# Tuning a minibinder against the ARID1B ARID domain

The starting design is a helical minibinder of 90 residues that rests its fourth helix, and part of its second, against the ARID domain of human AT-rich interactive domain-containing protein 1B. Structures and binding changes alike come from computer prediction, not from laboratory measurement.

Target sequence: EPERKLWVDRYLTFMEERGSPVSSLPAVGKKPLDLFRLYVCVKEIGGLAQVNKNKKWRELATNLNVGTSSSAASSLKKQYIQYLFAFECKIE

Starting binder: SWYLRRFKRLLKRLVEAPSPRGLERVSRVARKAARESPRQFLRDFRRYMRALREVMREIKSFPEDKRVKLESYVEFLMIQLEVMRRRLQN

The two are predicted to dock like this:
Amino acid sequence: EPERKLWVDRYLTFMEERGSPVSSLPAVGKKPLDLFRLYVCVKEIGGLAQVNKNKKWRELATNLNVGTSSSAASSLKKQYIQYLFAFECKIE
Amino acid sequence: SWYLRRFKRLLKRLVEAPSPRGLERVSRVARKAARESPRQFLRDFRRYMRALREVMREIKSFPEDKRVKLESYVEFLMIQLEVMRRRLQN
């Protein structure tokens, strides 16, 4: 809870400063997406490039309860890139 | 347009020397183009995307570590451009 709260505060501040405020809850299909959990899981693997290299998107989608299909995996990847990759790289 | 030419120049530099700072420079030029010249950005949108697709083809022959990193960067830029286009058309 405290680690999540601190992360969310840092993340939202970062996105606001780059002009990309997060205004809606992200989802894959109708399943809510936990951005903190997604970020942590991707970081543990080594970032976007390593998840792609090791082809782990379907496994991540299953583990995050957003689906088991290749469509869910593709959607999850796009959501990571849209919402989290700039933060991964710390770019504006 | 000036923004498209600068985007292409910075994109070439990013391909030659991949880095988060290089990616930031490319991304920032695109954001500035959409903010300061939105109609021109929309007219140039297909040219921005074409430049990115050309990089995607070029890097297929690159060593794996460099190629995977650049693929991630190009995917990010494509999605950011599409997000900006959608916002301007709504």

Along binder helix 4, Val68, Ser72 and Tyr73 meet target Ala49, Leu48 and Phe85, respectively. Binder Phe76, Ile79 and Val83 continue the strip around target Ile81 and Gln82, while binder Asp65 and Glu75 form salt bridges with target Lys53 and Lys77. Helix 2 touches target Ile91 and places binder Arg31 near another positive residue, target Arg18.

Each mutant is compared with the parent sequence, meaning the best design so far.

## 1. S72L and Y73R

What happens when neighbors on helix 4 take the swaps S72L and Y73R? Predicted affinity decreases sharply. Binder Ser72 and Tyr73 originally lie against target Leu48 and Phe85, but the mutant cannot be placed reliably. Leucine may crowd the interface, or arginine may be a poor substitute for an aromatic ring.

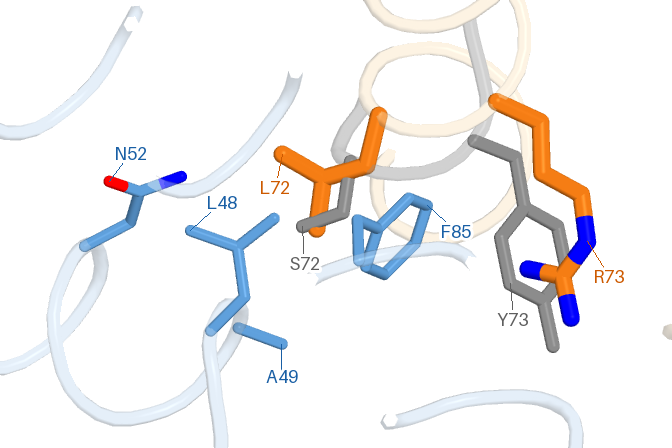
S72L and Y73R, with old side chains in gray, new ones in orange, and target Leu48, Ala49, Asn52 and Phe85 in blue. Each close-up shows one of several predicted models, with close polar atoms joined by dashes; the discussion ignores those that don't recur across predictions.

## 2. R6E, S72V, F76A and I79T

How does the binder fare with R6E, S72V, F76A and I79T? It is far inferior by the score. Binder Val72 adds contacts with target Ala49 and Phe85, but shrinking binder Phe76 gives up target Ile81, Ala86 and Ile91, and the new threonine loses target Gln82. Binder position 6 stays outside the interface. Lost packing, crowding at position 72, or both could be responsible.

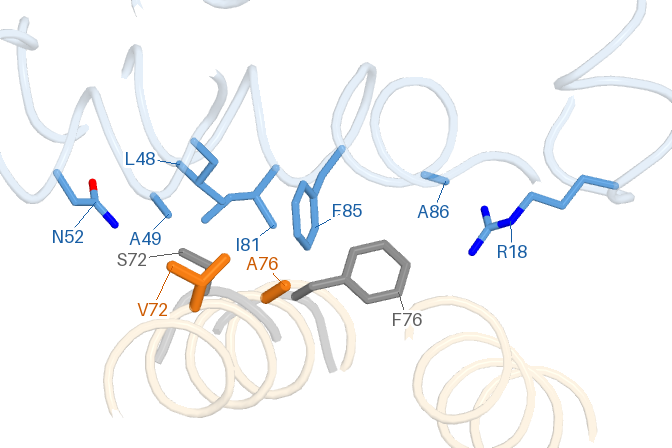
S72V and F76A near target Leu48, Ala49, Ile81 and Phe85.

## 3. P20I, E24W, S27Q and D65I

Do P20I, E24W, S27Q and D65I shift the balance? Predicted affinity is about the same, and the parent sequence stays. Binder Ile20 and Trp24 both lean on target Cys89, and binder Gln27 hydrogen-bonds to target Arg18. These gains may offset the salt bridge to target Lys53 that disappears with binder Asp65.

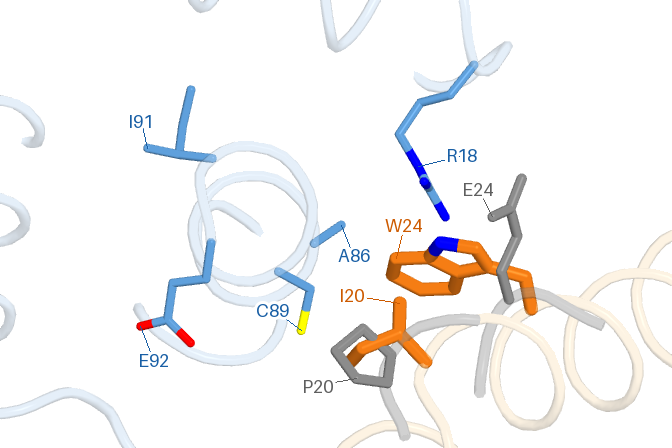
E24W and P20I with target Ala86, Cys89 and Ile91.

## 4. R21D, E24D, S72R and Q80N

What follows from R21D, E24D, S72R and Q80N? They are predicted to destabilize the complex severely, leaving no trustworthy arrangement. One plausible cause is the long, charged arginine replacing a small serine beside hydrophobic target Leu48, though the other swaps may contribute.

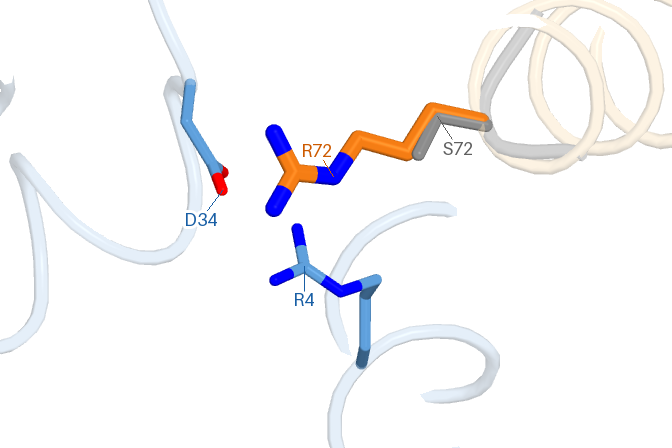
S72R, with the old binder overlaid on the new pose, and target Arg4 and Asp34.

## 5. V68Y and I79F

How does helix 4 take the aromatic swaps V68Y and I79F? The pair is predicted to weaken binding. Binder Tyr68 reaches beyond target Ala49 to Asn52 and Lys53, but binder Phe79 lacks isoleucine's contact with target Lys78. Binder Phe76 and Val83 also lose target Ile81 and Gln82, respectively, suggesting that added bulk disturbs nearby packing.

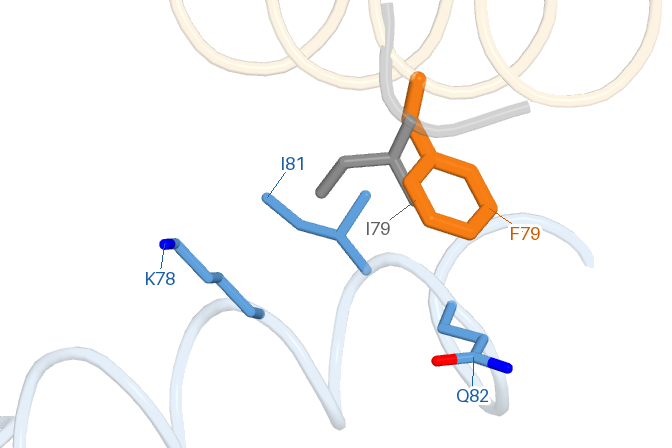
I79F beside target Lys78, Ile81 and Gln82.

## 6. F45Y and S72A

What comes of adding one hydroxyl and removing another, with F45Y and S72A? Predicted affinity increases slightly, and both swaps enter the parent sequence. Binder position 45 has no lasting target contact, while binder Ala72 sits on target Leu48 as serine did. Alanine may suit that nonpolar neighbor better while remaining small.

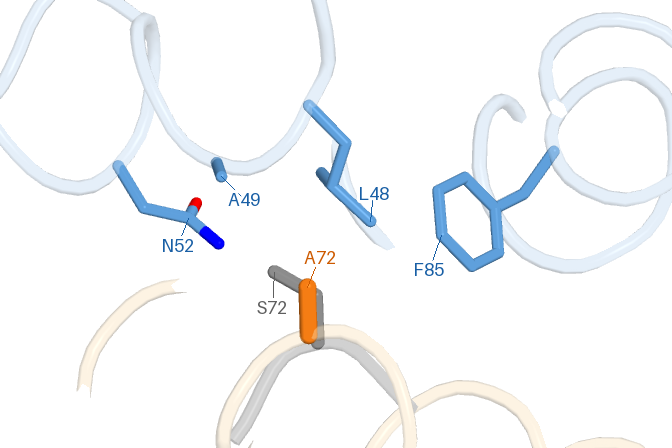
S72A with target Leu48, Ala49, Asn52 and Phe85.

## 7. Y3H, L23W, K32E and F76A

Where do Y3H, L23W, K32E and F76A lead? They are predicted to strengthen binding, and all four are carried forward. Where leucine only grazed the surface, binder Trp23 covers target Phe85, Ala86 and Cys89. Binder Ala76 gives up target Ala86 but keeps Ile81 and Phe85, and binder Ser27 gains a hydrogen bond to target Arg18. Binder positions 3 and 32 remain outside the interface.

The large ring on helix 2 may take over space vacated on helix 4. F76A also appears in mutant 2, so its value may depend on the swaps around it.

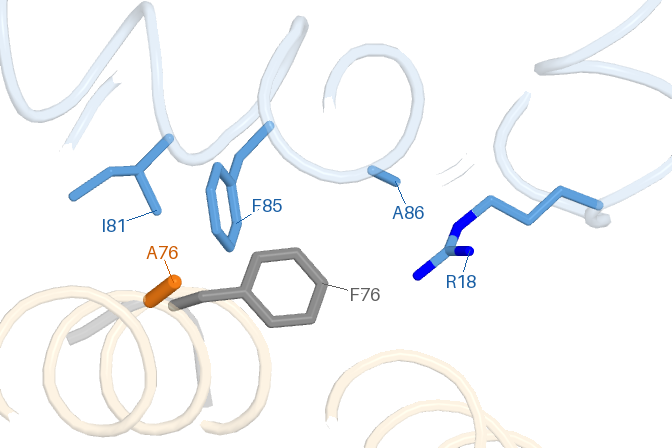
F76A with target Arg18, Ile81, Phe85 and Ala86.

## 8. W23Y, E64I, K69L and A76V

What do W23Y, E64I, K69L and A76V do together? Predicted affinity decreases steeply, and the binder's placement becomes uncertain. Binder Glu64 and Lys69 only skim the target in the parent sequence, so suspicion falls on the other swaps, which alter both Trp23 and Ala76 of the binder where they meet target Phe85.

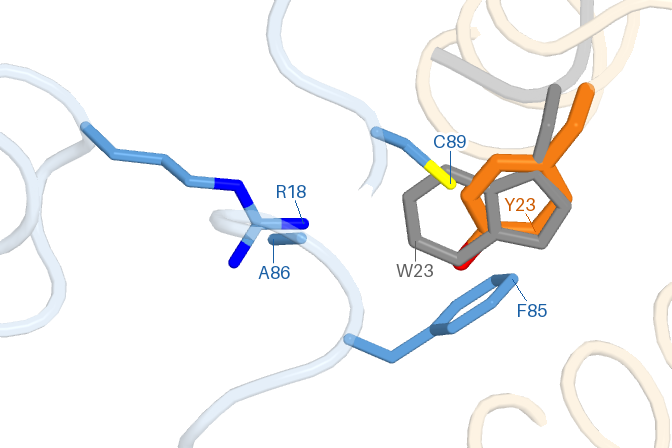
W23Y with target Arg18, Phe85, Ala86 and Cys89.

## 9. E64W and I79F

Does the combination of E64W and I79F help or hurt? It is predicted to weaken binding greatly. Binder Trp64 rests on target Lys53 and binder Phe79 adds target Gln82, but binder Val83 loses that glutamine and binder Arg31 loses its hydrogen bond to the backbone of target Arg18. As in mutant 5, phenylalanine may displace a neighbor's contact.

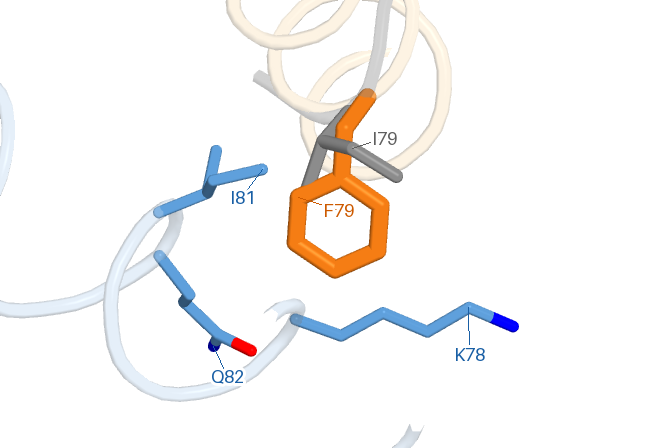
I79F among target Lys78, Ile81 and Gln82.

## 10. S27Y and E75Y

What if S27Y and E75Y put a tyrosine on each contacting helix? The mutant is far inferior by the score, with no dependable pose. The swaps remove the serine bonded to target Arg18 and the glutamate paired with target Lys77. Neutral tyrosine cannot replace that salt bridge, which may be the greater loss.

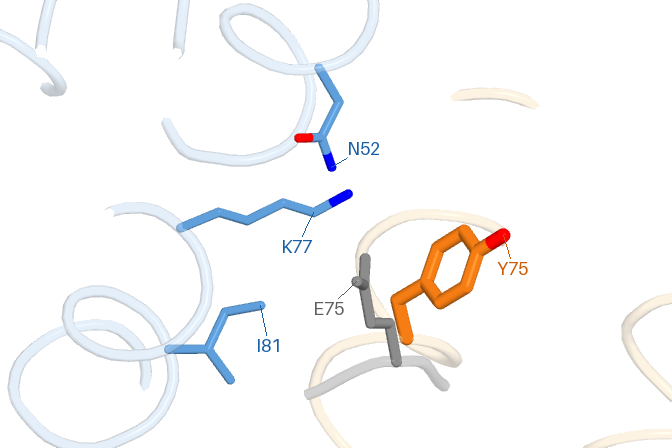
E75Y with target Asn52, Lys77 and Ile81.

## 11. D65W and Y73D

How does the complex respond to D65W and Y73D? They are predicted to destabilize it greatly, and no convincing placement emerges. Binder Asp65 hardly reaches target Lys53 in the parent sequence, whereas binder Tyr73 lies against target Phe85. Putting a charge beside that nonpolar ring is the likelier problem.

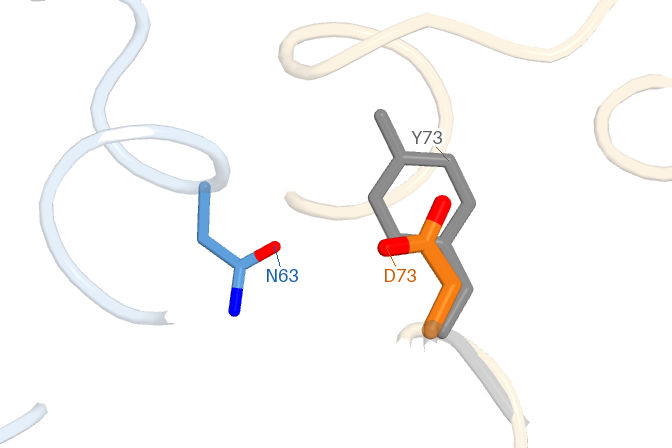
Y73D and target Asn63, with the old binder superimposed on the new pose.

## 12. S27W and R31W

What is the effect of two tryptophans on helix 2, S27W and R31W? Predicted affinity is essentially unchanged, and neither is kept. Binder Trp27 presses against target Arg18 in place of serine's hydrogen bond, while binder Trp31 only brushes the target. Binder Glu24 loses its salt bridge to that arginine, but binder Gln80 gains a hydrogen bond to the backbone of target Gln82. This edge seems to accept alternative contacts.

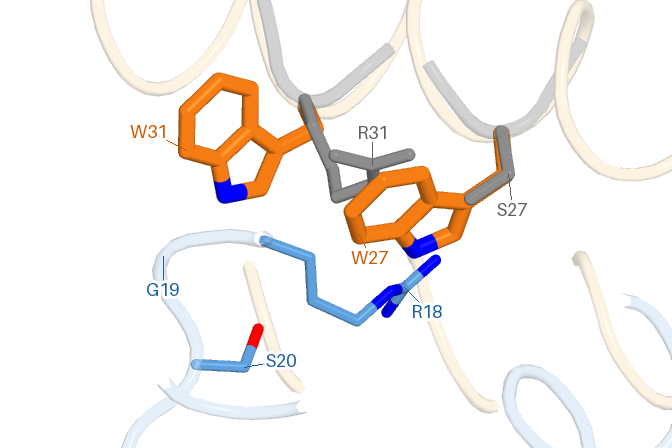
R31W and S27W near target Arg18, Gly19 and Ser20.

## 13. W2Y and L88V

Do W2Y and L88V, near the binder's ends, make a difference? The mutant is slightly superior by the score and becomes the parent sequence. Neither position holds a steady target contact before or after, and binder Arg31 loses its hydrogen bond to the backbone of target Arg18. The contacts do not explain the gain.

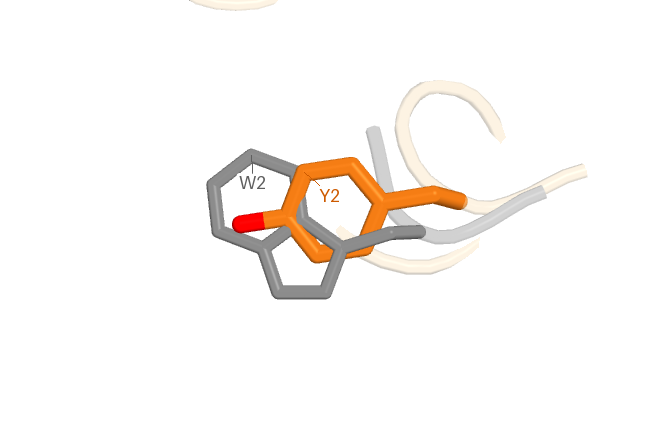
W2Y, with no target residue close enough to draw.

## 14. W23L and R31W

What results from pairing W23L with R31W? Predicted affinity decreases markedly. Binder Leu23 keeps target Phe85 but loses Ala86 and Cys89, and binder positions 27 and 31 both let go of target Arg18. Since R31W is tolerated in mutant 12, losing the broad ring at position 23 is the more probable cause.

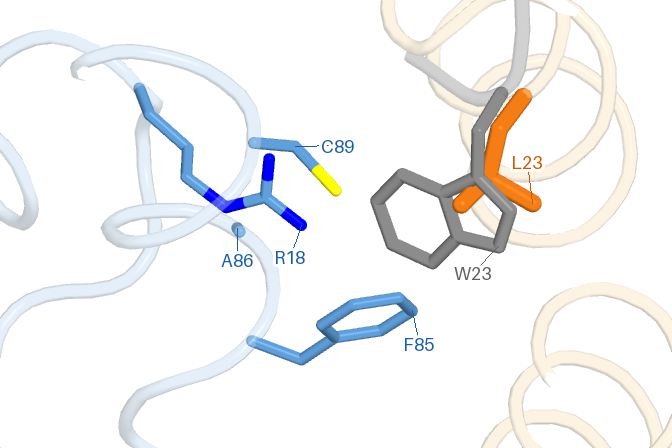
W23L with target Arg18, Phe85, Ala86 and Cys89.

## 15. E24Q and E75A

What happens when E24Q and E75A remove two negative charges? The swaps are predicted to weaken binding severely, and the pose is unreliable. In the parent sequence, binder Glu24 pairs with target Arg18 and binder Glu75 with target Lys77. Mutant 12 tolerates losing the first salt bridge, which suggests that the second matters more.

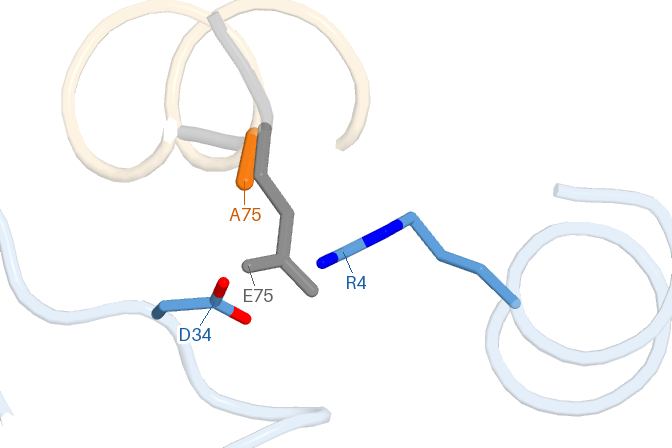
E75A, with the old binder laid over the new pose, and target Arg4 and Asp34.

## 16. A72I and E75D

How do A72I and E75D fare, changing size while preserving charge? They are far inferior by the score. Binder Asp75, one carbon shorter than glutamate, loses the salt bridge to target Lys77. Binder Ile72 adds target Phe85, but binder Val68 and Ala76 lose target Ala49 and Ile81, respectively. Too little reach and too much bulk may both contribute.

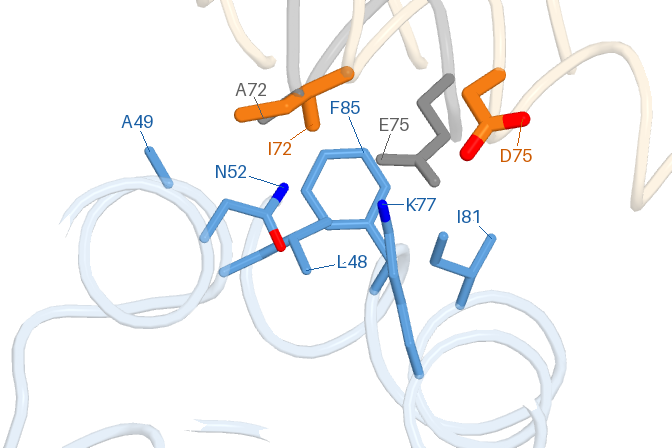
A72I and E75D with target Leu48, Ala49, Lys77, Ile81 and Phe85.

## 17. A72Y and A76W

What if A72Y and A76W turn two alanines into aromatic residues? This is predicted to destabilize the complex substantially. Binder Tyr72 gains a hydrogen bond to target Asn52, and binder Trp76 retains target Ile81 and Phe85. However, the pose shifts, and binder Trp23 comes away from target Phe85 and Ala86. The rings appear to wedge the binder out of place.

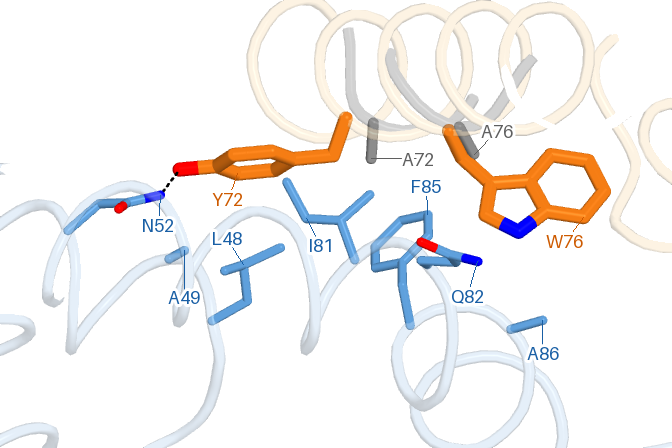
A72Y and A76W, with the old binder overlaid on the new pose, and target Leu48, Asn52, Ile81 and Phe85.

## 18. P20G, E24Y, S27Y and R31Q

What does reworking helix 2 with P20G, E24Y, S27Y and R31Q bring? Predicted affinity holds about level, so the parent sequence stands. Binder Gly20 has little of proline's contact with target Cys89 and Glu92. Binder Tyr24 replaces the salt bridge to target Arg18 with a hydrogen bond, binder Tyr27 meets target Ala86, and binder Gln31 hydrogen-bonds to target Ser20. Gains and losses apparently cancel.

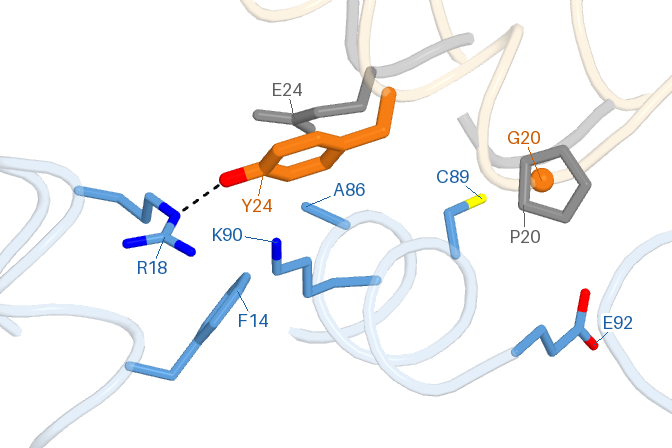
E24Y and P20G with target Phe14, Arg18, Cys89 and Glu92.

## What this target wants

The best design is mutant 13, which carries W2Y, Y3H, L23W, K32E, F45Y, S72A, F76A and L88V. It is far superior to the start by the score, and its interface is predicted with confidence.

Final binder: SYHLRRFKRLLKRLVEAPSPRGWERVSRVAREAARESPRQFLRDYRRYMRALREVMREIKSFPEDKRVKLEAYVEALMIQLEVMRRRVQN

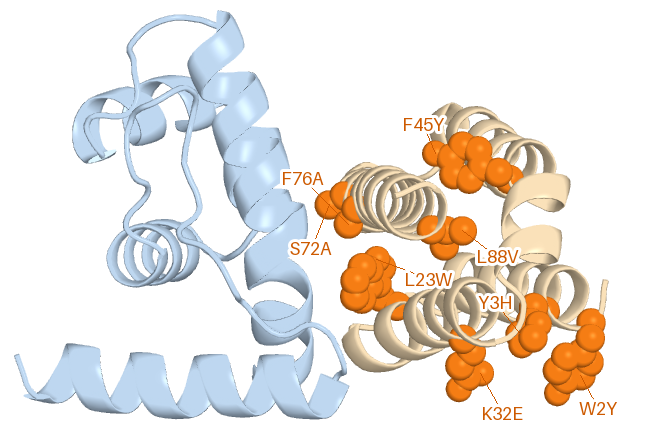
The final complex, with the target pale blue, the binder pale orange, and side chains that differ from the start as orange spheres.

Every mutant combines swaps, so preferences at single positions are inferences. On binder helix 4, the predictions favor a close fit: small Ala72 against target Leu48 and Ala49, aromatic Tyr73 against target Phe85, and branched Ile79 against target Lys78 and Ile81. Binder Glu75 supplies the charge and length to reach target Lys77, while binder Val68 and Val83 cover the ends of the strip.

On helix 2, the predictions favor a broad tryptophan at position 23 over target Phe85, Ala86 and Cys89, accompanied by alanine at binder position 76. Binder positions 24, 27 and 31, around target Arg18, accept a range of polar and aromatic side chains.

The predictions argue against enlarging binder position 72, placing a charge at 73, shortening or neutralizing 75, putting phenylalanine or threonine at 79, and enlarging 76 once Trp23 is present. They favor preserving the fit of the whole surface over adding contacts at one residue.